Client: The target is a lipocalin-like domain-containing protein from Brumimicrobium.

Target sequence: MNKIDKDQFLGQWRLNRSGITDKIQFEIKKKDNGELYGEIIQLNDNKYVQLFMEEGDQFVKNIKRSSNYEFTISERRIAAPLFSAYGQNTTDQFKATFDGEHKILLGKNGADGVYHKINLK

Starting nanobody, numbered sequentially: DVQLVESGGGLVQPGGSLRLSCAASGDLSGVAAMGWYRQAPGKQRELVATIYIDGSLKYADSVKGRFTISRDNAKNTVYLQMNSLRPEDTAVYYCNAVPINFGGTFRDYWGQGTLVTVSS

Backbone model:
């Protein structure tokens, strides 16, 4: 089978990205209707992350398959309340591909960041 | 630039109330959040309360139910109503403004601070 199982998204992840959101941790779960979503479980120490985000906030959503190996995801912007107040999108969209079972590469070869699976036991 | 001027600090007995004011002037375009921080002697400055541009509020756990942040947009003034004051609320209270452009650059502005002393 050459098709990646969408359930590989499930579990706890740490964001690796240059910038102020580096090391944010979140958990991807499944709703009763099968839809996947992710909620923040731990913030980093950045002041602006602490100011604009909280544990339990939805961090990722709209996880959609685009091919056997590729998905798209929507990731929440850090200052979502500001973007919302000005009528702008509150998320960024990324191409997502797996590198094994424990890495999700965002964009071409992870150019937009990498999710690393954590707490594997 | 943004200028912030706090007022309303003073000496009050435990269980008392104070209302702090922060008058903002200057270029307030794109202000994402305004709020109050406090710093007790020998301690780090900590968040007390924030009001965001969309009207949502955030409070430190230590002040929930006792303090209320509000904003008067016509006067460009943010208030902190402090009720049921305790000695551990003794600190210099600082007004903060976080304007942001859509390029994602964050910058803080601070007032000079107003002293609140809660003592018998």
């Amino acid at each position: 089978m050459n098709k990646i199982d969408k359930d590989q998204f499930l579990g706890q992840w740490r964001l690796n990205r240059s910038g102020i959101t580096d090391k944010i941790q979140f958990e991807i779960k499944k709703k009763d209707n099968g839809e996947l979503y992710g909620e923040i479980i731990q913030l980093n120490d950045n002041k602006y992350v602490q100011l604009f985000m909280e544990e339990g906030d939805q961090f990722v959503k709209n996880i959609k398959r685009s091919s056997n190996y590729e998905f798209t995801i929507s990731e929440r912007r850090i200052a979502a309340p500001l973007f919302s107040a000005y009528g702008q999108n509150t998320t960024d969209q990324f191409k997502a591909t797996f590198d094994g079972e424990h890495k999700i590469l965002l964009g071409k070869n992870g150019a937009d960041g990498v999710y690393h699976k954590i707490n594997l036991k | 630039d943004v200028q912030l001027v706090e007022s309303g600090g003073g000496l009050v007995q435990p269980g008392g109330s104070l209302r702090l004011s922060c008058a903002a002037s200057g270029d307030l375009s794109g202000v994402a959040a305004m709020g109050w921080y406090r710093q007790a002697p020998g301690k780090q400055r900590e968040l007390v309360a924030t009001i965001y541009i969309d009207g949502s509020l955030k409070y430190a756990d230590s002040v929930k139910g006792r303090f209320t942040i509000s904003r008067d947009n016509a006067k460009n003034t943010v208030y902190l109503q402090m009720n049921s004051l305790r000695p551990e609320d003794t600190a210099v209270y600082y007004c903060n403004a976080v304007p942001i452009n859509f390029g994602g650059t964050f910058r803080d502005y601070w007032g000079q601070g107003t002293l609140v002393t809660v003592s018998s």

Consultant: Every structure and effect on binding described here comes from computation, not experiment.

Client: What does G30L/Y52F do to the nanobody?

Consultant: Predicted binding improves, and this becomes the parent. In CDR2, F52 gives up the tyrosine's hydrogen bond to the target's L51 backbone, but still lies against target L51 and F52 and adds P81. Binder K58 now bonds to that backbone, so the hydroxyl may be dispensable on this greasy patch. L30 in CDR1 makes no lasting contact, though neither change is tested alone.

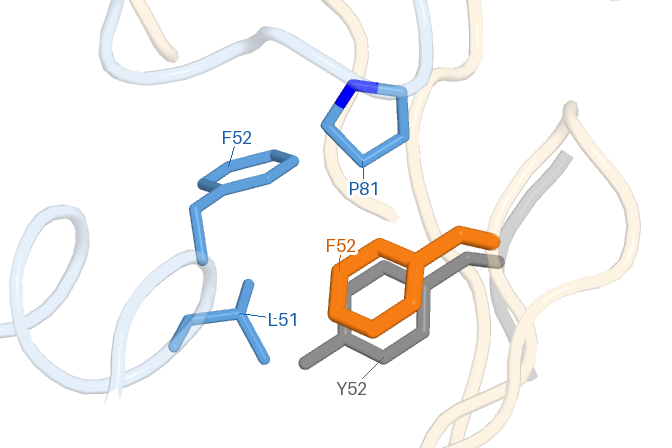
Y52F beside target L51, F52 and P81, with the old side chain gray, the new one orange and target residues blue. In every panel, a dashed line is a polar contact in that particular model; some don't hold up in repeat predictions, and the text doesn't count them.

Client: How about I53V/V98N/F106A/D108Q?

Consultant: It ranks far worse, with no reliable placement on the target. In the parent, CDR3's F106 nestles among target I20, Y48, F52, I78 and A79, while D108 forms a salt bridge with target K47. Removing that ring and charge, shortening I53 and making position 98 polar could each contribute.

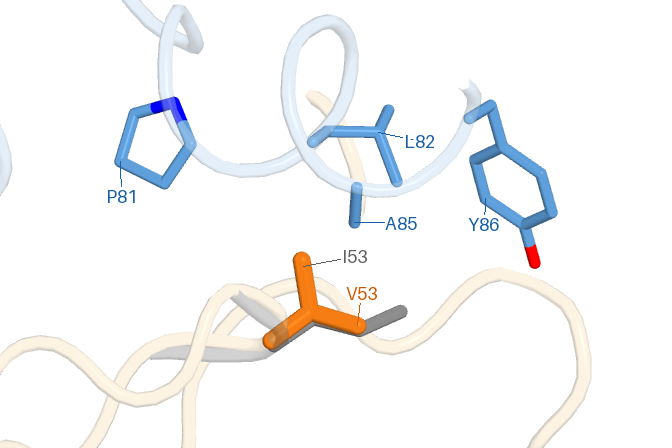
I53V overlaid on the parent's pose, near target P81, L82, A85 and Y86.

Client: And A33V/F52I/F106L/R107F?

Consultant: Predicted binding is greatly reduced, and the binding mode is uncertain. The nanobody's A33, F52 and F106 all touch target F52 in the parent. The replacements stay hydrophobic, which suggests shape matters as well as greasiness.

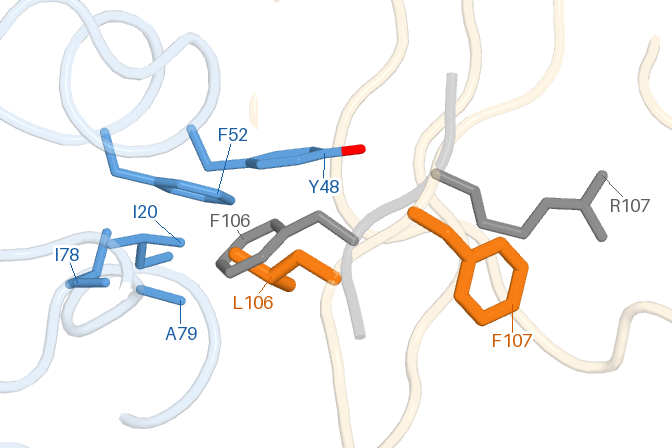
F106L/R107F with target I20, Y48, F52, I78 and A79.

Client: What comes of K58Y/V98F/F106M/D108L?

Consultant: This step ranks far worse and yields no trustworthy complex. The parent's K58 hydrogen-bonds to the target backbone at Q50, L51 and M53, which tyrosine is unlikely to reproduce. Leucine at 108 also cannot pair with target K47.

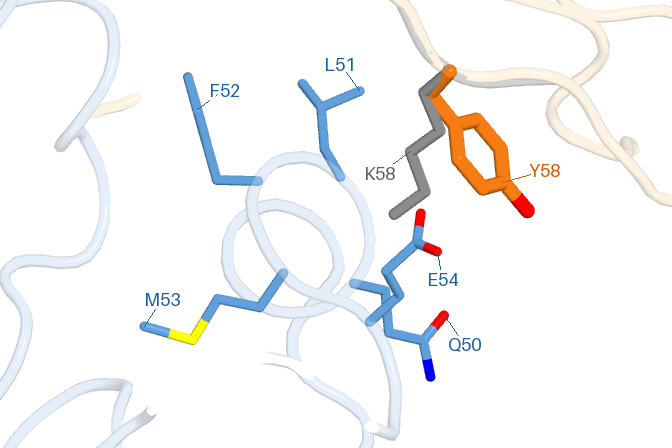
K58Y overlaid on the parent's pose, beside target Q50 through E54.

Client: What about S29G/A32V/V98N/D108Y?

Consultant: The design ranks far worse, again without a dependable pose. Binder A32 sits against target F52 and L82, where valine might crowd. Asparagine puts a polar group by target Y48 and F52, and the acid at 108 is gone.

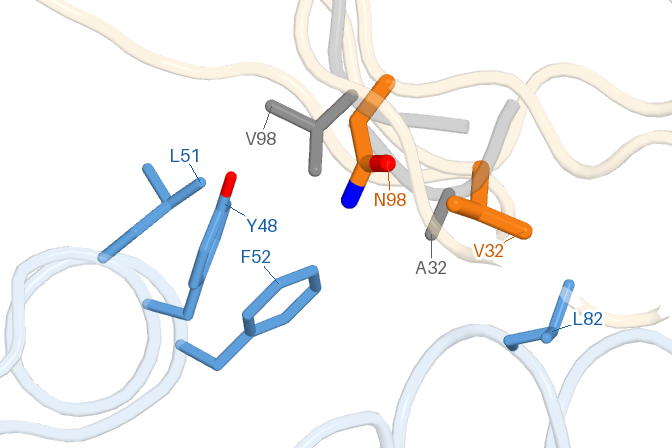
A32V/V98N overlaid on the parent's pose, with target Y48, L51, F52 and L82.

Client: How does S29V/D54Y/F106L/D108K fare?

Consultant: Predicted binding drops sharply, and no convincing arrangement emerges. Lysine at 108 would face the target's K47, plausibly turning attraction into repulsion, though the lost F106 ring or the other changes could matter too.

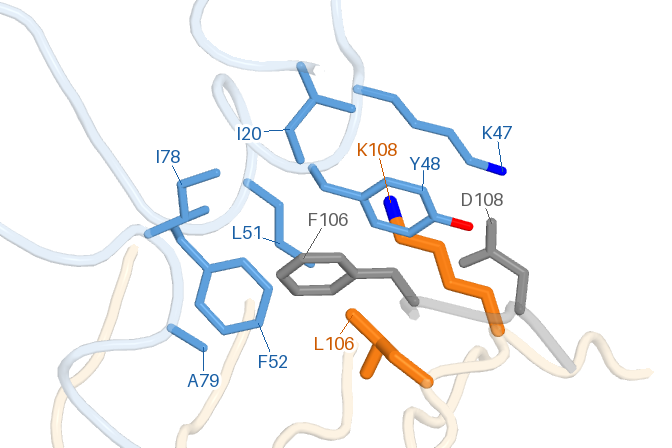
F106L/D108K overlaid on the parent's pose, near target I20, K47, Y48 and F52.

Client: What happens with L57T/V98I/I100A/T105I?

Consultant: Predicted binding is greatly improved, making this the new parent. In CDR3, I98 meets target Y48 and L51, where valine met Y48 and F52, and may fill that hydrophobic space better. A100 only grazes target A79 and L82, whereas isoleucine rested on L82. Positions 57 and 105 stay off the target, so the contacts don't readily explain so large a gain.

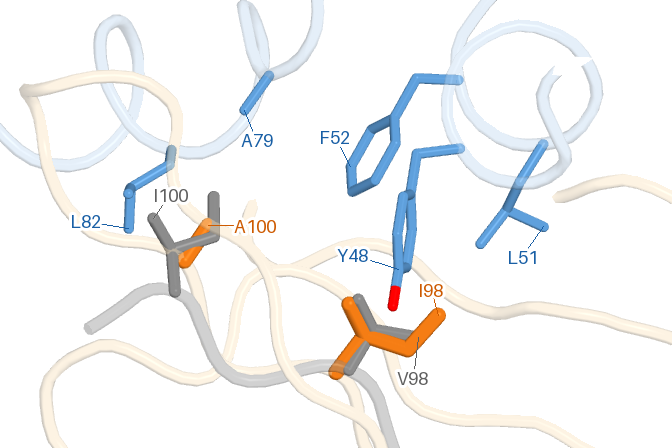
V98I/I100A with target Y48, L51, F52, A79 and L82.

Client: And M34T/P99K/A100V/N101T?

Consultant: It ranks better and is carried forward. V100 settles against target A79, which alanine only brushed. T101 just skims target F83, and positions 34 and 99 make no sustained contact. Binder F102 gains a backbone hydrogen bond to target R77, while L30 takes over from S29 in bonding to target Y86. The loops may be seated better, but no single change can take the credit.

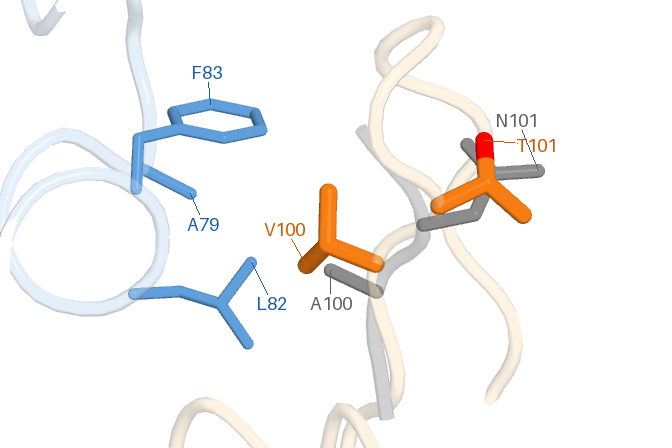
A100V/N101T near target A79, L82 and F83.

Client: What does T50I/D54N do?

Consultant: Predicted binding is essentially unchanged, so the parent stays. Both CDR2 positions keep their partners, 50 on target L51 and 54 on P81. Binder K58 gains a salt bridge to target E54 and A33 loses touch with target F52, with no net benefit.

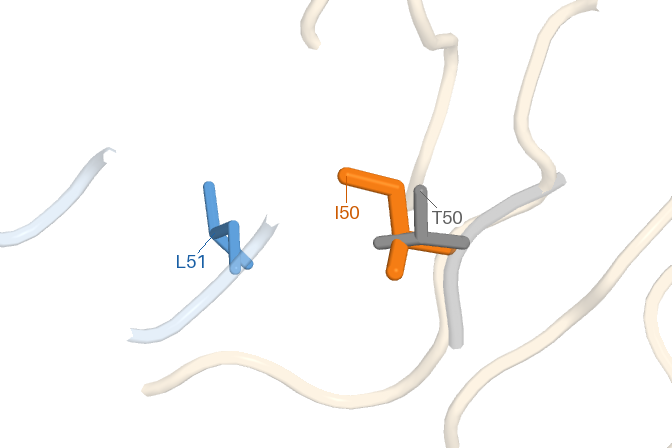
T50I beside target L51.

Client: How about T34M/K99R?

Consultant: It ranks about level with the parent, which is kept. Neither position engages the target before or after, which probably explains the tolerance.

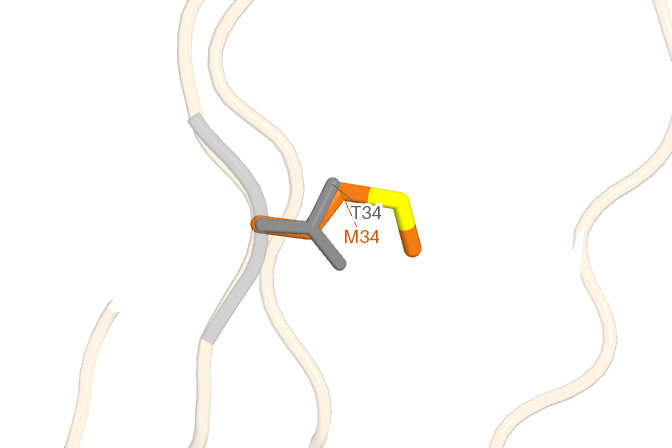
T34M, with no target residue close enough to be drawn.

Client: What follows from L30I/A33R/F102L/F106Y?

Consultant: Predicted binding is much reduced. The nanobody shifts: Y106 lies against target K47 and L51, away from phenylalanine's hydrophobic pocket. L102 loses the ring's contacts with target F83, Y86 and Q88, and I30 loses the bond to Y86. R33 bonds to the target's L51 backbone, but its bulk may help force the shift.

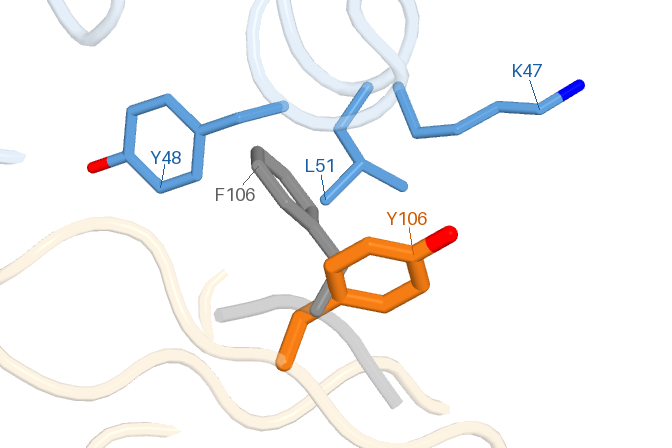
F106Y with target K47, Y48 and L51, the parent overlaid on the new pose.

Client: And T50H/F52M/G104A/F106A?

Consultant: This ranks far worse. H50 and M52 keep their target neighbors, but A106 reaches only target Y48, leaving the pocket largely empty. That is a likely cause, although binder F102 also loses its bond to target R77.

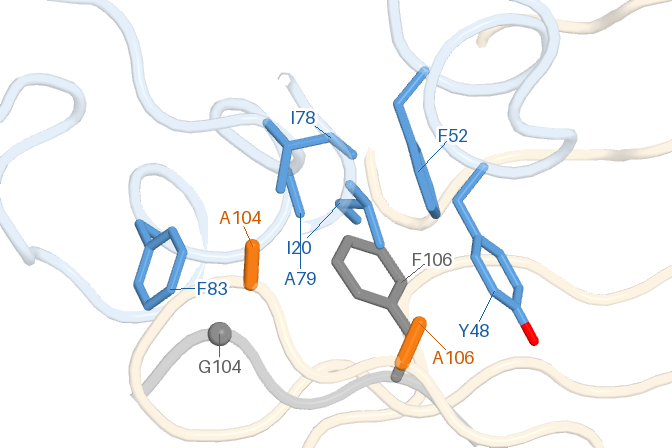
F106A/G104A with target I20, Y48, F52, I78, A79 and F83.

Client: What about L30I/V31Q/T50L/T101V?

Consultant: Predicted binding falls steeply. I30 only brushes target Y86 and lacks leucine's backbone bond to it. L50 still touches target L51, but binder F52 loses that contact, and binder A33 and I53 part from target F52 and P81. CDR1 and CDR2 appear to sit less snugly, even with F106 and D108 retained.

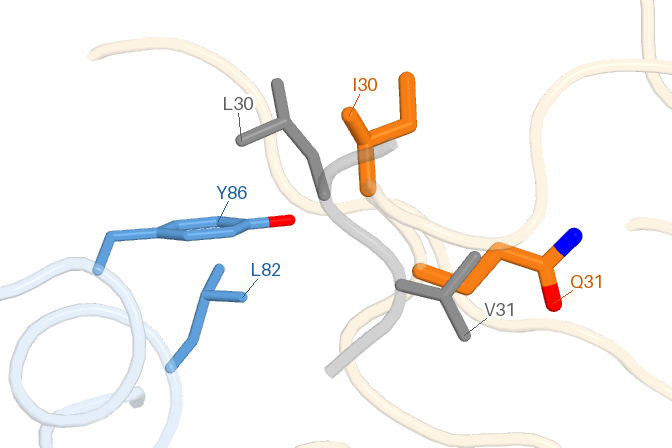
L30I/V31Q near target L82 and Y86.

Client: How does L30P/T50Y/F102I/F106Y do?

Consultant: It ranks far worse. Y106 stays in the pocket and adds a hydrogen bond to the target's A79 backbone, so the trouble may lie elsewhere. I102 keeps the bond to target R77 but loses the contacts with F83, Y86 and Q88. P30, lacking a backbone NH, no longer bonds to target Y86.

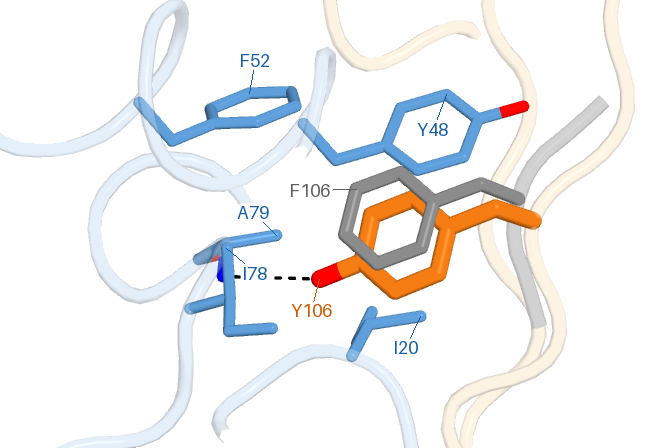
F106Y among target I20, Y48, F52, I78 and A79.

Client: What is the effect of A33L/T50I/D54V/V100F?

Consultant: Predicted binding is reduced. F100 trades target A79 for L82, F83 and Y86, while I50 and V54 only skim the target, and binder L30 loses its bond to Y86. The larger side chains at 33 and 100 may prop the surfaces apart.

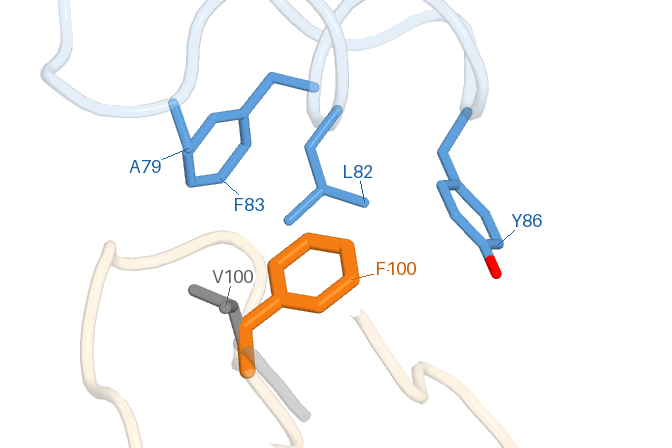
V100F with target A79, L82, F83 and Y86.

Client: And F102I/G103L/F106N/D108N?

Consultant: The variant ranks far worse and cannot be placed with confidence. CDR3 loses both phenylalanine rings and the charge that pairs with target K47, while replacing G103 may restrict the loop. Their separate effects are unknown.

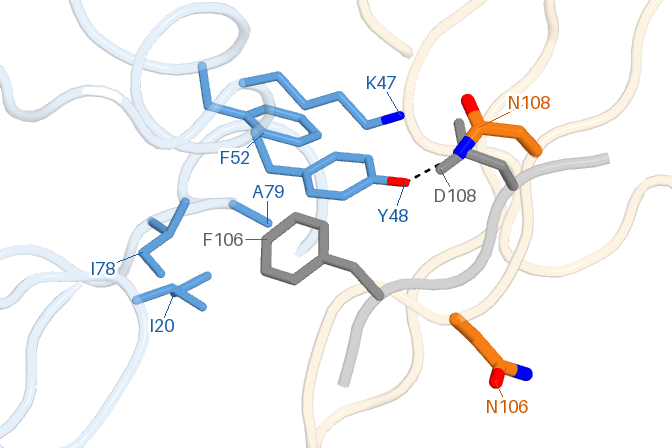
F106N/D108N with target I20, K47, Y48, F52, I78 and A79.

Client: Which design is best overall?

Consultant: The one combining G30L/Y52F, L57T/V98I/I100A/T105I and M34T/P99K/A100V/N101T. It ranks far better than the start, with a confidently predicted interface.

Final sequence: DVQLVESGGGLVQPGGSLRLSCAASGDLSLVAATGWYRQAPGKQRELVATIFIDGSTKYADSVKGRFTISRDNAKNTVYLQMNSLRPEDTAVYYCNAIKVTFGGIFRDYWGQGTLVTVSS

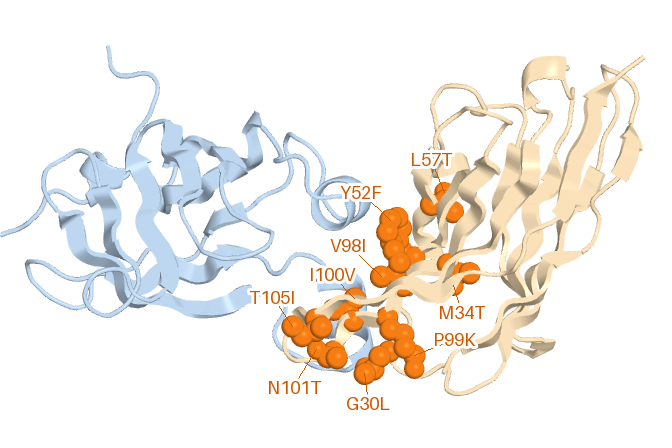
The final complex, with the target pale blue, the binder pale orange and side chains that differ from the start as orange spheres.

Client: So what does this target want from a binder?

Consultant: The predictions favor a closely fitted hydrophobic face with polar anchors at its edges. In CDR3, that means F106 in the pocket of target I20, Y48, F52, I78 and A79, and F102 against F83, Y86 and Q88. The binder's aliphatic I98 and V100 cover target Y48, F52 and A79, and its acidic D108 pairs with K47 and hydrogen-bonds to Y48.

In CDR2, they favor F52 on target L51 and F52, I53 along the helix from P81 to Y86, and K58 donating hydrogen bonds to the target backbone. In CDR1, they favor small alanines at 32 and 33, with L30 at target Y86. Binder positions 34 and 99 tolerate some variation.

Avoid losing the rings at 102 and 106 or the acid at 108, and be wary of replacing L30 or adding bulk at 33 or large groups at 50. Those changes always came with others, so the warnings are inferences from combinations.